# Substitutions in a minibinder against Cerasicoccus gluconokinase

The target was gluconokinase from Cerasicoccus.

Target sequence: MRPALIIGGVCLTGKTTLAHVIQKQANFRVEVIEGDELHTAVAIAKMRAGLPLNEDDREAWRSRIGVRIAQRPSDRLRVITCSALTRFTRDTLRSHGDCQFVFLTIPRALAELRATYRLMAEDEHFFQPAKYASLLDGQYRDLQIPNETETDCQVFDAEAIDADTIASLCLQDLRSD

Starting minibinder: MVDLTEEEIEELADDLRRKGLKGIRGMSREEVMEVVREMWELLREARRRDGEEVTEEDRERLRRVLRR

Backbone model:
């Protein structure tokens, strides 16, 4: 059985894009699970209102992702997008079943530019390019890039390496004889 | 030491306006120029938090984002 493939990284690193590129390149069934869709209804409402999540919200979220990890389907690879910024979160996910992590990084400056561009593209009332600044500040402050003690992690510079190349490398490592 | 010239700000603002993005659709050219200045300041602030200055690579990042 294949482990769950967790795509991690700060927001705007291209996690969702990579998940779909993996699904497109694979010659076997891939189920893409967007981790953000597994938040509770309360947490989703808070995020839509621009309100911060507390630790109870994050714990519920990690647990709901854990349920999907524990299911272990034999007929498909699960690719789960989840920022998984801290060692604690990664260890929590590991406690639910076998995981392999693909962790994407970009410079903070690029993340901030992408956030601003996204607001301009999606929000008719855009007027404050600093809206994501506090979110990204928290994420980059919390960021614990996986190190060599996390042998189930691969780290990619997503500014330097495109999603097609990362997907190819991930699939190469997942193939079994 | 690295900064945008007024000509670069004008060029980038015109590029951004051509995209027709929802959030800037009703803005004047000067307002979009101010958005470009604010985006550059975000890069400068991000660098300053790490004790660094903006680089030519940061300028190129801004160009790539706005040409999408």
């Amino acid at each position: 059985m294949r482990p769950a493939l967790i795509i991690g990284g700060v927001c705007l690193t291209g996690k969702t894009t990579l998940a779909h590129v993996i699904q497109k390149q694979a010659n076997f069934r891939v189920e893409v699970i967007e981790g953000d869709e597994l938040h509770t209804a309360v947490a989703i409402a808070k995020m839509r209102a621009g309100l911060p999540l507390n630790e109870d919200d994050r714990e519920a979220w990690r647990s709901r992702i854990g349920v999907r990890i524990a299911q272990r389907p034999s007929d498909r690879l699960r690719v789960i997008t989840c920022s998984a910024l801290t060692r604690f979160t990664r260890d929590t996910l590991r406690s639910h079943g076998d995981c392999q992590f693909v962790f994407l990084t970009i410079p903070r400056a690029l993340a901030e530019l992408r956030a601003t561009y996204r607001l301009m593209a999606e929000d008719e009332h855009f007027f404050q390019p600093a809206k994501y600044a506090s979110l990204l500040d928290g994420q980059y402050r919390d960021l614990q890039i996986p190190n060599e003690t996390e042998t189930d992690c691969q780290v990619f510079d997503a500014e330097a390496i495109d999603a097609d190349t990362i997907a190819s490398l991930c699939l190469q490592d997942l193939r079994s004889d | 030491m690295v900064d945008l010239t007024e000509e670069e700000i004008e060029e980038l603002a015109d590029d951004l306006r051509r995209k027709g993005l929802k959030g800037i659709r009703g803005m004047s050219r000067e307002e979009v120029m101010e958005v470009v200045r604010e985006m550059w300041e975000l890069l400068r602030e991000a660098r300053r938090r790490d004790g660094e200055e903006v680089t030519e690579e940061d300028r190129e990042r801004l160009r790539r984002v706005l040409r999408r």

Every structure and binding effect described here was computed rather than measured.

## Around target Pro129, Glu124 and Glu159

L42V, in binder helix 2, was predicted to be beneficial. Leu42 had rested against target Pro129, in a loop, whereas the shorter valine lay against Glu112, in a target helix. Binder Met39 also gained target Tyr117 and binder Arg61 reached target Leu110, although binder Lys22 lost a backbone hydrogen bond to target Met120. The smaller side chain may have let the binder settle closer to that helix. L42V was carried forward.

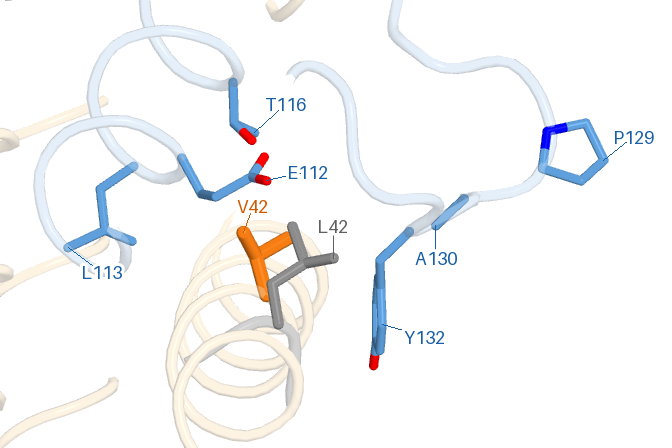
L42V near target Glu112 and Pro129, with the old side chain gray, the new one orange and target residues blue. Dashes in these pictures mark polar contacts in a single prediction; the text follows the consensus of the predictions, so the two can differ.

K22N/E38F changed the binder's first loop and helix 2, and left predicted binding essentially unchanged. Asn22 touched target Glu124 as lysine had. Binder Glu38 had only grazed target Ala130, while the phenylalanine lay against target Thr116 and Pro129. The added contact brought the pair no clear advantage, and neither substitution was kept.

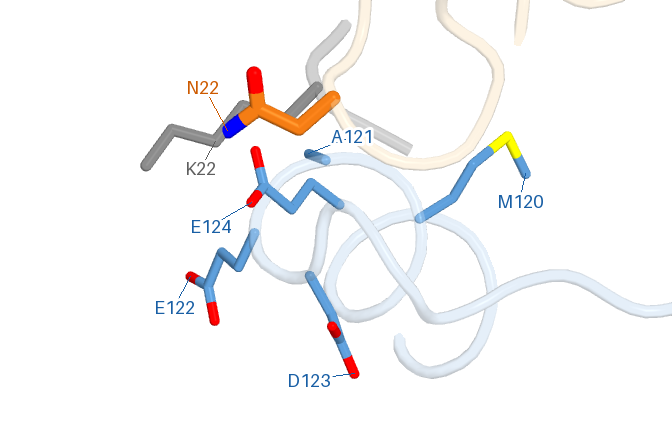
K22N beside target residues Met120 through Glu124.

R64E, in binder helix 3, was predicted to be neutral. Reversing the charge removed a salt bridge to target Glu159 and left Glu64 without a lasting partner, while binder Val42 picked up target Ala133. The bridge may have been worth little, as is common for ion pairs exposed to water. Arg64 stayed.

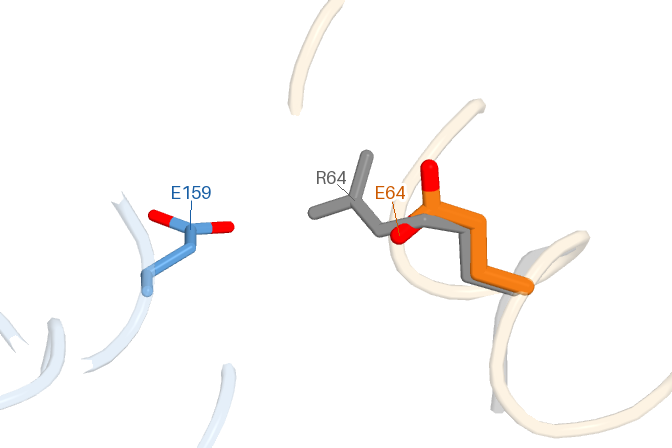
R64E with target Glu159.

With K22M/E38Q, predicted binding was greatly reduced. Binder Lys22 had contacted target Glu124 and binder Glu38 had brushed target Ala130, but the variant could not be placed reliably on the target, so its contacts were unknown. Both substitutions removed a charge, and their effects could not be separated. The L42V variant remained the best design so far.

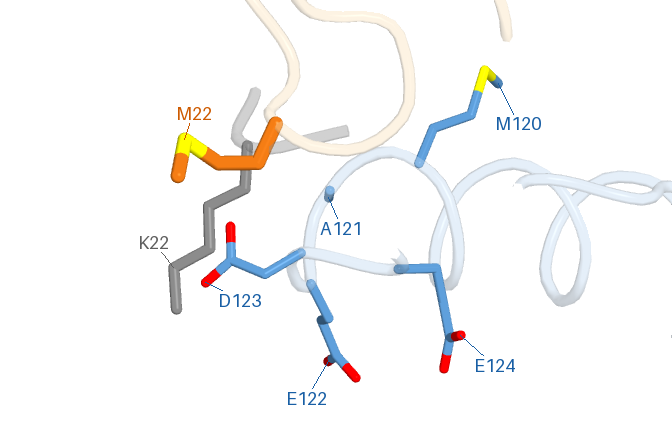
K22M alongside the target stretch from Met120 to Glu124.

## The target helix from Ala109 to Ala121 and its surroundings

L62I, in binder helix 3, was predicted to be harmless but offered no gain. Leucine and isoleucine both met target Leu113, suggesting that this hydrophobic contact tolerated either branching pattern. Leu62 was retained.

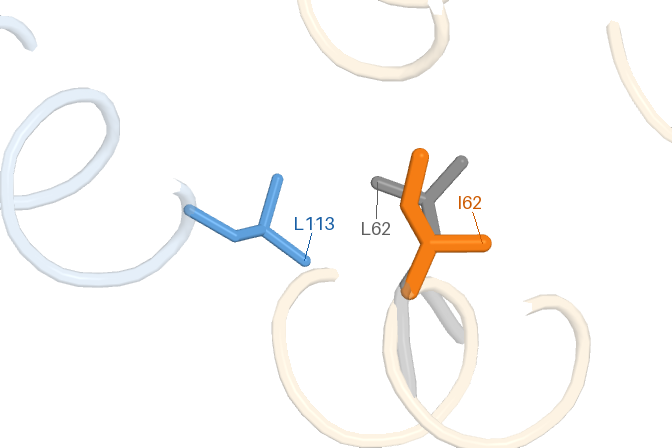
L62I next to target Leu113.

I24L, in the binder loop, was expected to hurt binding. Both side chains leaned on target Met120, so the contacts did not explain the difference. Isoleucine branches nearer the backbone and may have held the loop in a more suitable shape. The substitution was dropped.

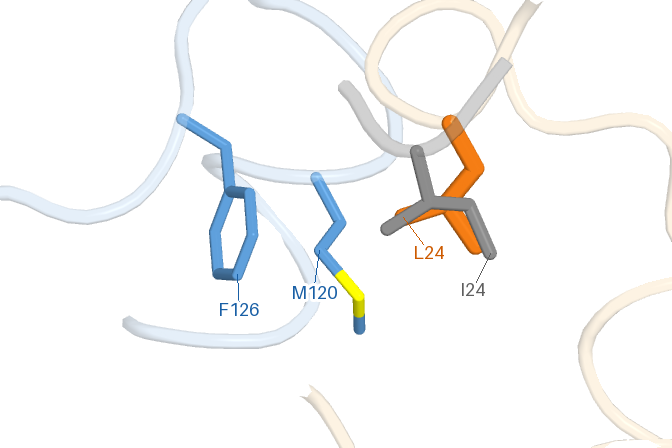
I24L with target Met120 and Phe126.

M39L, in binder helix 2, was predicted to be deleterious. Methionine had lain across target Thr116, Tyr117 and Met120; leucine kept Thr116 and Met120 but traded Tyr117 for Leu113. The longer, unbranched methionine probably followed this surface more closely, and it stayed in the design.

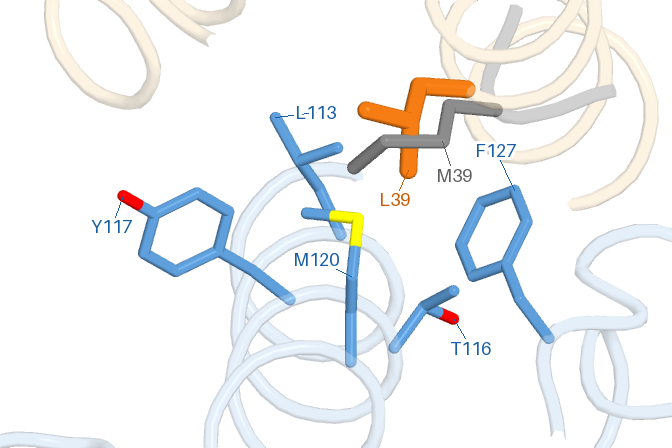
M39L among target Leu113, Thr116, Tyr117 and Met120.

For E41P, also in binder helix 2, predicted binding was sharply reduced. Glu41 had made no persistent contact with the target, yet the proline variant had no dependable binding position. Proline lacks the backbone amide hydrogen needed within a helix, so it likely distorted the segment carrying binder Met39 and Val42. Glu41 was kept.

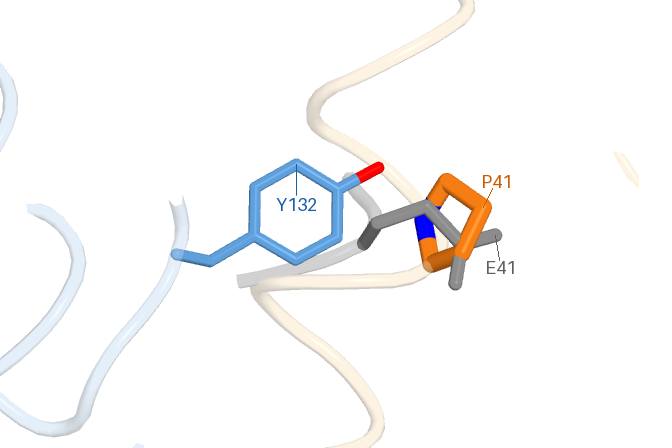
E41P near target Tyr132, with the variant laid onto the earlier design's pose.

L21F, in the binder loop, was predicted to be harmful. Phenylalanine touched the same target residues as leucine: Tyr117, Met120 and Ala121. No lost partner accounted for the result, though the broad, rigid ring may have fitted less comfortably than an aliphatic chain. The variant was set aside.

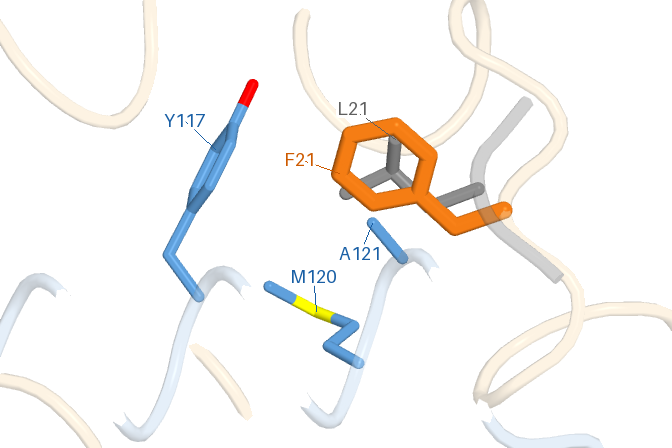
L21F facing target Tyr117, Met120 and Ala121.

L21I/L43A, in the binder loop and helix 2, improved predicted binding. Ile21 preserved the contacts with target Tyr117, Met120 and Ala121. Binder Leu43 had touched target Ala109 and Leu113, while alanine kept only Leu113. Elsewhere, binder Val42 gained target Leu113, binder Ala46 gained target Arg108, and binder Met39 lost target Met120. Less bulk at position 43 may have let helix 2 approach more closely, but neither substitution was tested alone. Both joined L42V in the best design so far.

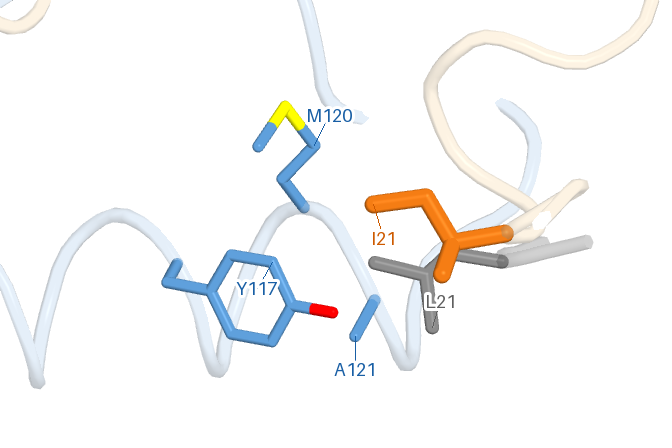
L21I with target Tyr117, Met120 and Ala121.

## The charged sites at target Arg108 and Glu159

D50E, in binder helix 2, was expected to help binding. Aspartate had no regular partner on the target, whereas glutamate, one methylene longer, lay against target Arg108. The extra reach plausibly brought a negative charge nearer the arginine, although no salt bridge was modelled. D50E was carried forward.

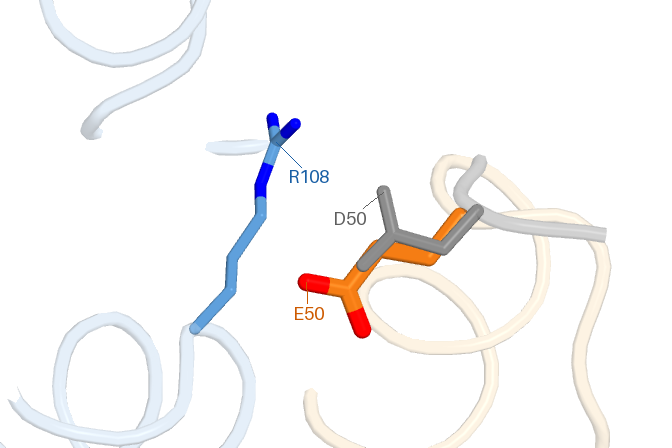
D50E beside target Arg108.

I24W/R64Y, in the binder loop and helix 3, was predicted to be strongly deleterious. Ile24 had rested on target Met120 and Arg64 had paired with target Glu159; the variant gave no trustworthy arrangement of the complex. Because binder position 24 had been sensitive even to leucine and position 64 had accepted glutamate, the bulky tryptophan seemed the likelier cause, though the tyrosine could not be excluded. Neither was adopted.

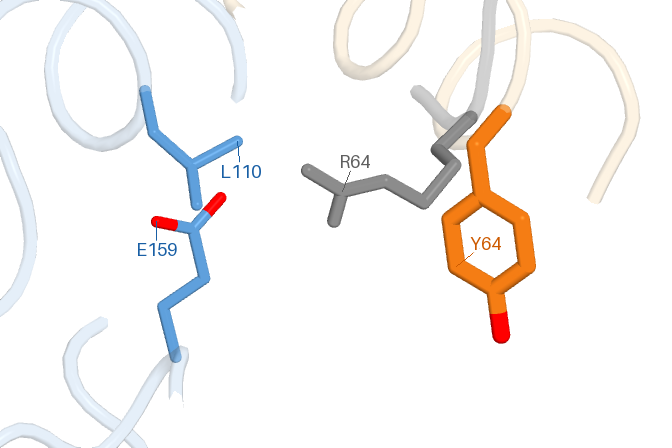
R64Y near target Leu110 and Glu159, with the variant overlaid on the earlier design's pose.

Predicted binding was reduced by E50Q. Glutamine still reached target Arg108, while binder Met39 lost a contact with target Leu113. Glutamine has about the length of glutamate without its charge, and the original aspartate had the charge without the length, so binder position 50 appeared to benefit from both. Glu50 stayed.

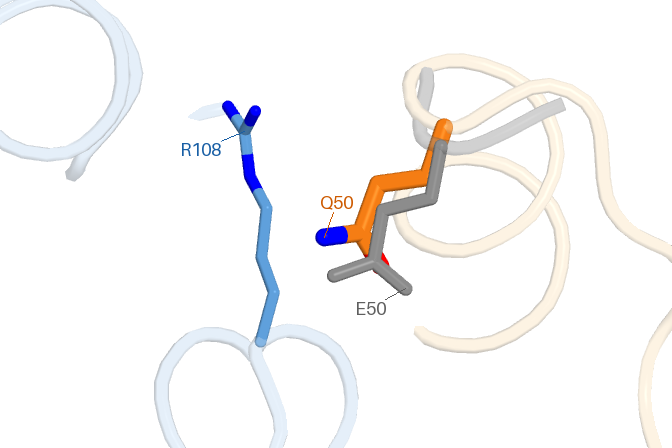
E50Q next to target Arg108.

The neighbouring binder substitution R49H was predicted to be neutral. Arg49 had touched target Arg108 and Ser134 and formed a salt bridge with target Asp137, at the price of placing two positive charges close together. Histidine kept the Arg108 contact without that repulsion and hydrogen-bonded to Ser134, but gave up the bridge. Binder Glu50 also lost target Arg108, while binder Glu38 gained target Ala130. These changes may have cancelled out, and Arg49 was retained.

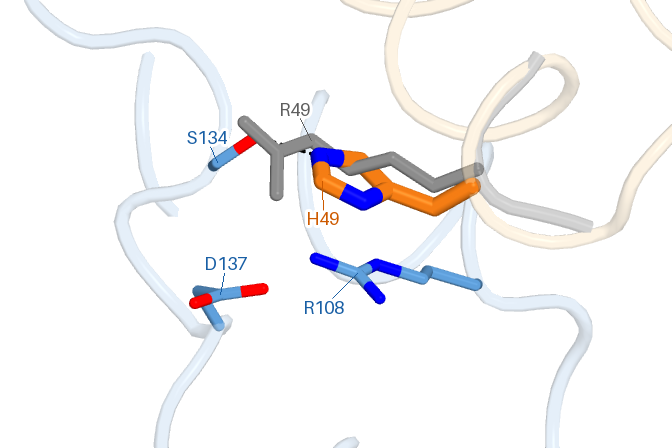
R49H among target Arg108, Ser134 and Asp137.

## The target loop from Glu124 to Phe127

K22Y, in the binder loop, was expected to hurt binding severely. Lysine had lain against target Glu124, but with tyrosine the binder's position became uncertain. Asparagine had been tolerated here and methionine had appeared in a strongly disfavored variant, each alongside a second substitution. Together these results suggested that the site suited a hydrophilic side chain better than a large, more hydrophobic one. Lys22 was kept.

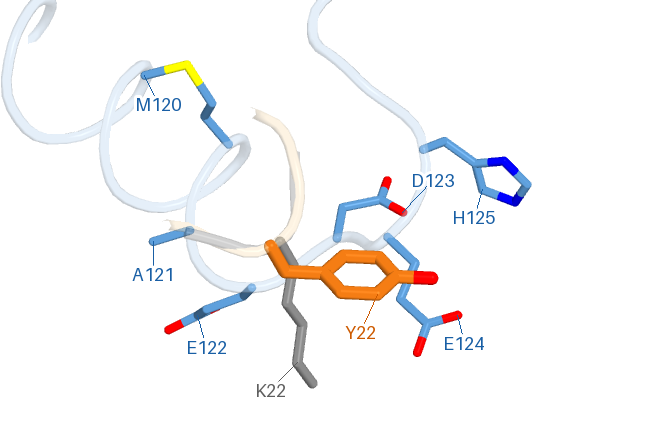
K22Y beside target Met120 through His125, with the variant placed on the earlier design's pose.

M27V, farther along the binder loop, was predicted to be very harmful. Met27 had only skimmed target Phe126 and Phe127, yet no reliable complex emerged with valine. Such light contact did little to explain so large an effect; the short, branched valine may have disturbed the loop's own shape. Met27 remained.

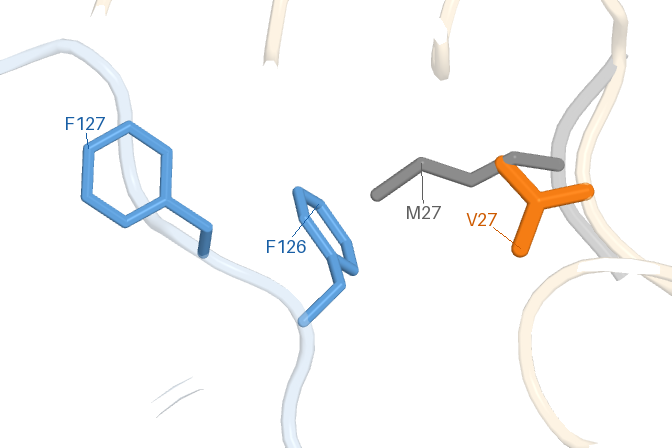
M27V near target Phe126 and Phe127, with the variant superimposed on the earlier design's pose.

## The interface as a whole

The best design overall was L21I/L42V/L43A/D50E. Its predicted binding was greatly improved over the starting design, and its interface was modelled with confidence.

Final sequence: MVDLTEEEIEELADDLRRKGIKGIRGMSREEVMEVVREMWEVAREARRREGEEVTEEDRERLRRVLRR

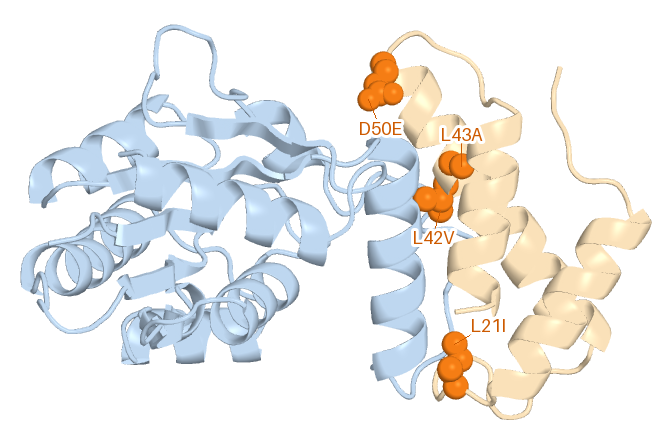
The final complex, with the target pale blue, the binder pale orange and side chains that differ from the start as orange spheres.

The predictions favored a binder that covered target Leu113, Thr116, Tyr117, Met120 and Ala121 with nonaromatic hydrophobic side chains. In the binder loop, that meant isoleucine or leucine at position 21 and isoleucine at 24, with Gly23 making backbone hydrogen bonds to target Met120 and Asp123. In the binder helices, it meant methionine at 39 and leucine or isoleucine at 62; Leu16, Val35 and Val65 added contacts but were never varied.

Along binder helix 2, the predictions favored small side chains: valine at 42 and, with less certainty, alanine at 43. A long acidic residue at 50 suited target Arg108, whereas the salt bridges from binder positions 49 and 64 each appeared replaceable. The predictions argued against proline within helix 2, leucine at 24 or 39, phenylalanine at 21, tyrosine at 22 and valine at 27, and marked the binder loop as especially sensitive to side-chain shape.